# Side-chain swaps in a minibinder for a bHLH protein

The target is a basic helix-loop-helix (bHLH) domain-containing protein from Lichtheimiaceae fungi, possibly just one domain of it. Its site is a long, mostly helical surface mixing nonpolar side chains with glutamates and amides.

Target: MNPSLRGQGPRRHPRDRMNHNANERLRRNLLNAQFDTLANLLPIPWNNHGRPTKRYIIEAALQWIEDIQYREFQYMEQVRHLQIENARLANEI

Starting binder, 82 residues: PSPRSPNGNGTPPERIAEAELRRSRRRLRRNRRAISFLRGIRRSIAEASAIVSRPILAVIDREYEASPELAALVRRIVANPA

Here is the predicted structure of the unmutated complex.
Amino acid sequence: MNPSLRGQGPRRHPRDRMNHNANERLRRNLLNAQFDTLANLLPIPWNNHGRPTKRYIIEAALQWIEDIQYREFQYMEQVRHLQIENARLANEI
Amino acid sequence: PSPRSPNGNGTPPERIAEAELRRSRRRLRRNRRAISFLRGIRRSIAEASAIVSRPILAVIDREYEASPELAALVRRIVANPA
Repeated sequence: MNPSLRGQGPRRHPRDRMNHNANERLRRNLLNAQFDTLANLLPIPWNNHGRPTKRYIIEAALQWIEDIQYREFQYMEQVRHLQIENARLANEI
Repeated sequence: PSPRSPNGNGTPPERIAEAELRRSRRRLRRNRRAISFLRGIRRSIAEASAIVSRPILAVIDREYEASPELAALVRRIVANPA
């Protein structure tokens, strides 16, 4: 969705710093979209006073990645234990 | 040759050994299914981690509002997925 309706500024003011400000605003908008994407992927609280800051979103993402890496390690350890048991069982058969 | 009766009336030691073998084969099959399932979960986790990592890397690279300490931490975690 694009809230494209807002006062559009003319861009060709005479060799002014306005083009640099417009480019900076565009860059910030792209970054905010990346934060929105990240926030939508994460289990972030939806309370009224819990509007997520960019810092909070980053901290939540780091925690989520650490949790995922730990769970991956745990699953791989379970596979290893089962493989060891299967080697023993195959030797008995 | 089989000196014992063919009607499944083997001696007690033979019946015990066959029962133990069936148990071991059942356990081996269960373990193989569990391994396949766990590897599938691991692949799903790796895919989810990659989806989250891309937006994080886009945020880190610039002079954006993320703390330098958080940016350094994120780079270490994303670059070295243990």

All structures and binding effects here come from computation, not measurement. Each variant makes its swaps in the running best binder and is compared with it.

## S49N+L73F

Problem: Is S49N+L73F predicted to strengthen or weaken binding?

Solution: Neither, so the starting design stays. In the binder's first helix, S49 only grazes target W64 and I68, while asparagine rests against I68. In its second helix, phenylalanine at 73 meets target L62 just as leucine does.

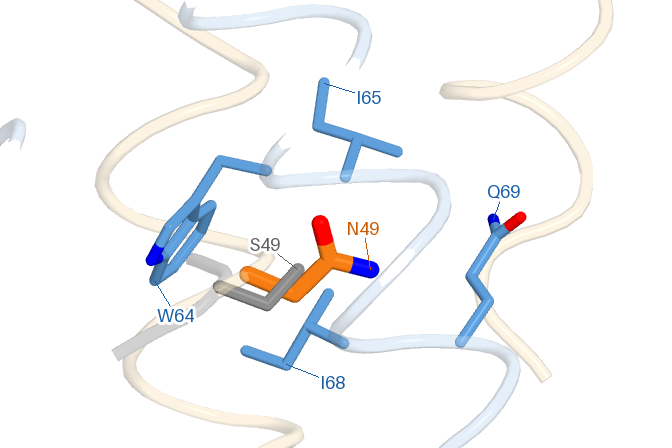
S49N beside target W64, I65, I68 and Q69, with the old side chain gray, the new orange and target residues blue. Here and below, any dashes link polar atoms that lie close in one sampled model; the text follows the consensus of the predictions, so the two can differ.

## L28I

Problem: True or false: L28I is predicted to bind less tightly than the running best.

Solution: False; predicted binding is tighter, and L28I is kept. Isoleucine retains leucine's first-helix contacts with target L89 and A90, adding packing and a backbone hydrogen bond with target N86. That closer fit may explain the gain, though contacts elsewhere also shift.

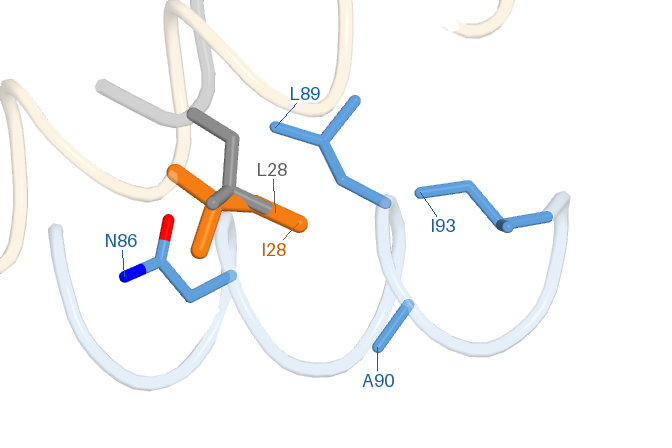
L28I with target N86, L89, A90 and I93.

## V59L

Problem: State whether V59L is favourable or unfavourable for predicted binding.

Solution: Neither; it looks neutral and is dropped. Late in the first helix, valine touches target F35 and I58, whereas leucine touches L31 and F35. One nonpolar contact seems to replace another.

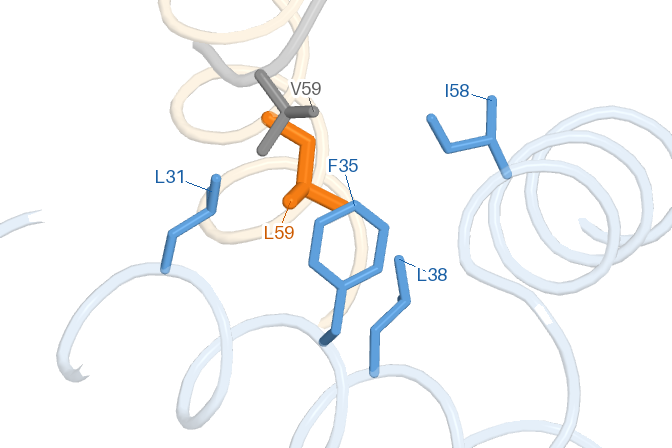
V59L with target L31, F35, L38 and I58.

## A46P

Problem: Is the A46P variant a weaker or stronger predicted partner for the target?

Solution: Far weaker, it appears, and it is discarded. Binder A46 only brushes target E72, yet with proline the binder cannot be placed reliably at all. Proline lacks the backbone NH that helical hydrogen bonding needs, so it probably disrupts the long first helix.

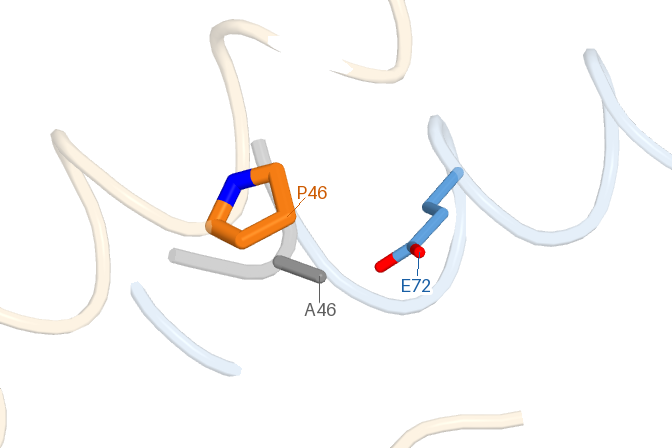
A46P with target E72.

## I41V

Problem: Is I41V predicted to strengthen or weaken binding?

Solution: Neither; predicted binding stays about the same, so I41 remains. Both side chains lean from the first helix onto target Y75, suggesting that isoleucine's extra carbon matters little.

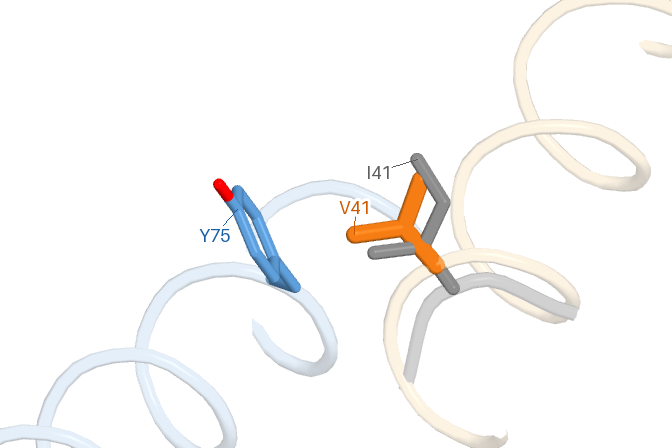
I41V with target Y75.

## R39F

Problem: True or false: R39F is predicted to bind less tightly than the running best.

Solution: False; predicted binding is roughly equal, and R39 stays. This first-helix arginine lies against target V79, and phenylalanine reaches M76 as well. The added nonpolar contact brings no evident benefit.

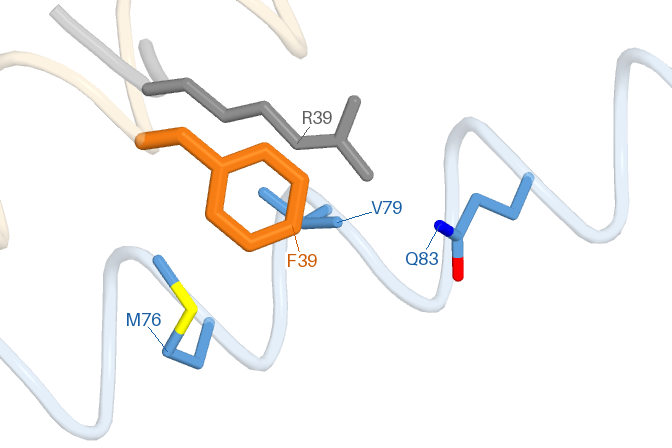
R39F with target M76, V79 and Q83.

## I56L

Problem: State whether I56L is favourable or unfavourable for predicted binding.

Solution: Favourable, and it joins the running best. Isoleucine in the first helix contacts target L38 and A61, while leucine also reaches I58 and L62. Branching farther from the backbone probably lets it fill this hydrophobic patch better. Nearby, binder I51, V52 and V59 gain contacts too.

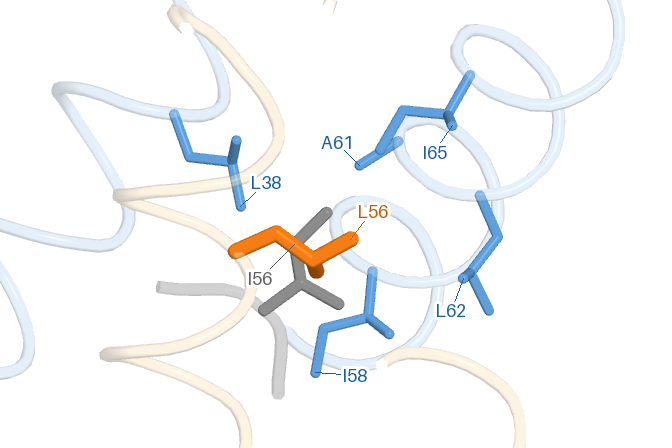
I56L with target L38, I58, A61, L62 and I65.

## A82N

Problem: Is the A82N variant a weaker or stronger predicted partner?

Solution: Apparently neither, so A82 stays. At the binder's final residue, alanine skims target E72 and asparagine skims Q69, probably too lightly to matter.

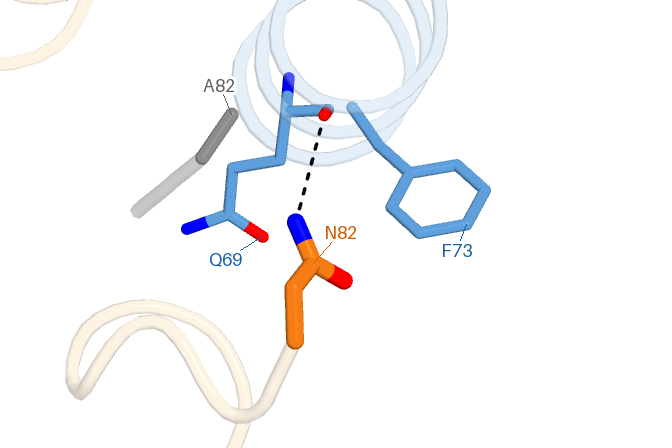
A82N with target Q69 and F73, the old binder overlaid on the new pose.

## L38I

Problem: Is L38I predicted to strengthen or weaken binding?

Solution: Neither, and the running best stands. Binder L38, in the first helix, meets target Y75, Q78 and V79. Isoleucine gives up only Q78, suggesting that the two nonpolar partners count for more.

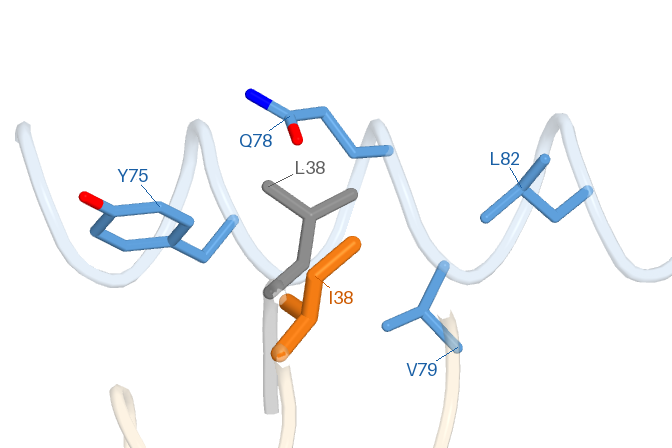
L38I with target Y75, Q78, V79 and L82.

## I28M

Problem: True or false: I28M is predicted to bind less tightly than the running best.

Solution: False; predicted binding is much the same, so I28 remains. Methionine preserves the contacts with target N86 and L89, including the backbone hydrogen bond, and touches A90, which isoleucine no longer does. The shared N86 contact, absent with the original leucine, may be what counts.

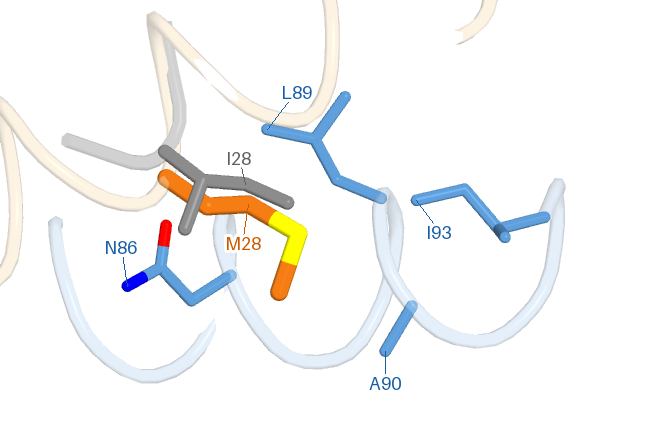
I28M with target N86, L89, A90 and I93.

## P1L+P81S

Problem: State whether P1L+P81S is favourable or unfavourable for predicted binding.

Solution: Neither; the pair looks neutral and is set aside. Neither proline nor leucine at the binder's N-terminus holds a lasting target contact. At the end of the second helix, serine loses only proline's faint touch on target Q69.

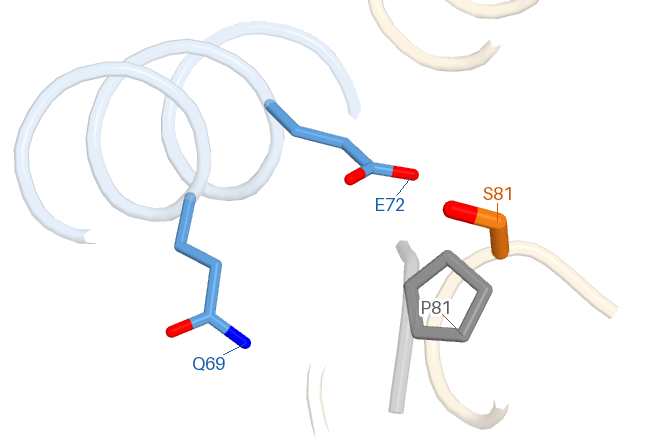
P81S with target Q69 and E72.

## P1S

Problem: Is the P1S variant a weaker or stronger predicted partner?

Solution: Apparently neither, so P1 stays. Serine, like proline, makes no persistent target contact from this terminal loop, so its polarity probably has little to act on.

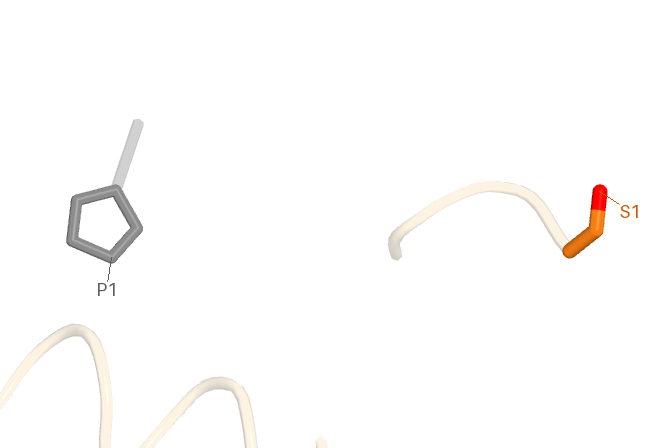
P1S, with the old binder overlaid on the new pose and no target residue near enough to draw.

## E63I

Problem: Is E63I predicted to strengthen or weaken binding?

Solution: Neither, and E63 is retained. Near the end of the first helix, both side chains rest on target F35. Glutamate's carbon stem may already supply what isoleucine offers.

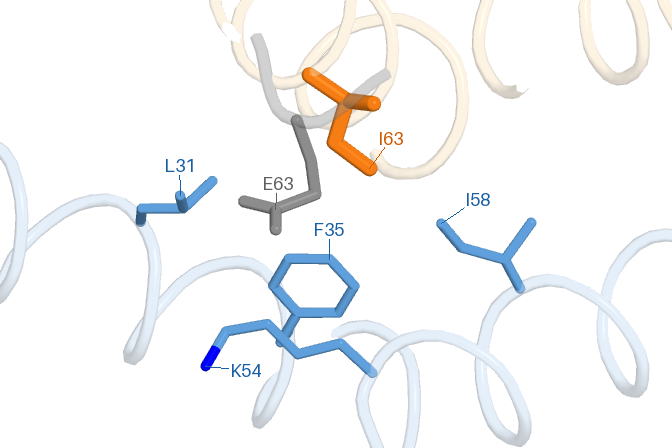
E63I with target L31, F35, K54 and I58.

## L73R+P81A

Problem: True or false: L73R+P81A is predicted to bind less tightly than the running best.

Solution: False; predicted binding is tighter, and both swaps carry forward. Binder L73 by now has no lasting target contact, whereas arginine lies on target L62 and forms salt bridges with E59 and E66. Alanine at 81 grazes target Q69 as proline does, and neighbouring binder N80 gains a hydrogen bond to Q69. Charge pairing is a plausible cause, but neither swap is tested alone.

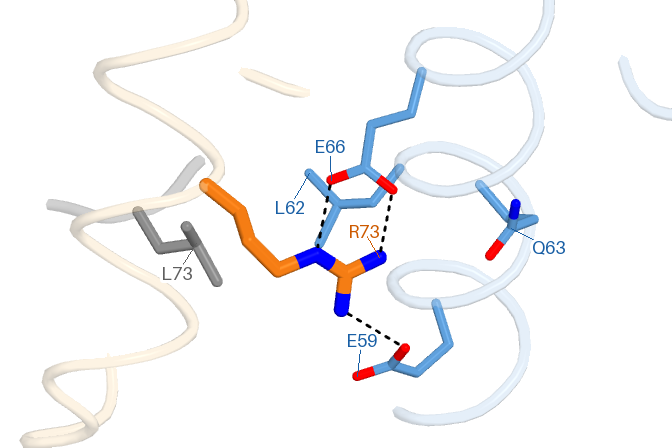
L73R with target E59, L62, Q63 and E66.

## I45L

Problem: State whether I45L is favourable or unfavourable for predicted binding.

Solution: Favourable, giving a new running best. In the first helix, leucine keeps isoleucine's contacts with target I68, R71 and Y75 and adds E72. It may fit better against the charged residues' carbon stems, and it generally suits helices better.

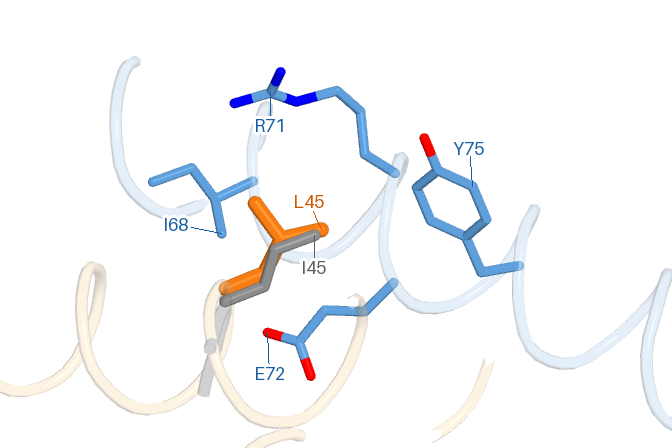
I45L with target I68, R71, E72 and Y75.

## S49R+S67F

Problem: Is the S49R+S67F variant a weaker or stronger predicted partner?

Solution: Apparently neither, so the pair is dropped. Where binder S49 makes only glancing contacts, arginine lies along target I65, I68 and Q69 and forms a salt bridge with E72. In the binder's connecting loop, phenylalanine reaches target K54, R55 and I58, where serine has no stable partner. Losses elsewhere, including binder N80's hydrogen bond to target Q69, may offset these gains.

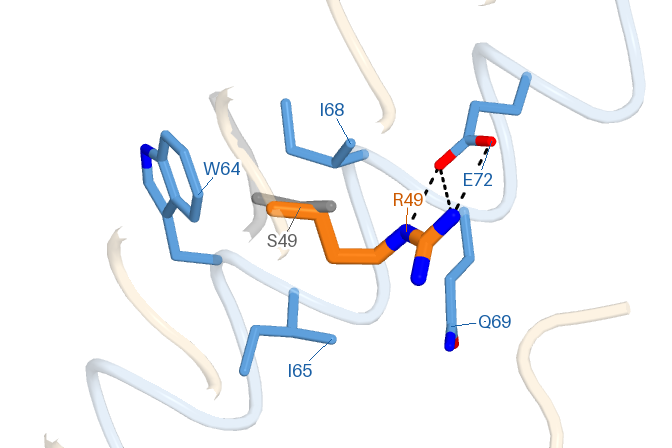
S49R with target W64, I65, I68, Q69 and E72.

## The resulting design

The best design carries L28I+I45L+I56L+L73R+P81A. It is predicted to bind far better than the start, with a confidently modelled interface.

Final binder: PSPRSPNGNGTPPERIAEAELRRSRRRIRRNRRAISFLRGIRRSLAEASAIVSRPLLAVIDREYEASPELAARVRRIVANAA

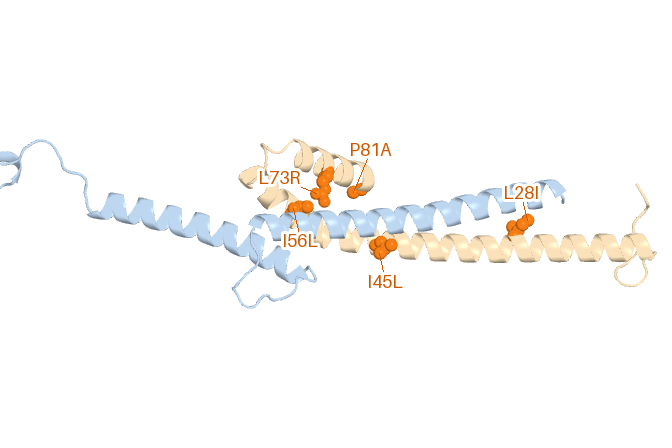
The whole final complex, with the target pale blue, the binder pale orange and side chains that differ from the start as orange spheres.

## What this target wants

The predictions favor a long, unbroken helix presenting aliphatic side chains. They prefer leucine at binder 56, against target L38, I58, A61 and L62, and at binder 45, against target I68, R71, E72 and Y75. At binder 28, isoleucine or methionine suits target N86 and L89. Binder I35 and V52 add nonpolar packing, while 38, 41 and 59 tolerate the similar side chains tried.

Polar contacts complete the modelled interface: binder R27 pairs with target E85, R42 with E72, N31 with E85 and N86, and N80 with Q69. Arginine at binder 73, between target E59 and E66, is favored in combination with alanine at 81.

Above all, the predictions argue against proline within the long helix, as at binder 46. Swaps at the binder's first and last residues offer little, and extra contacts from bulkier side chains do not by themselves improve predicted binding.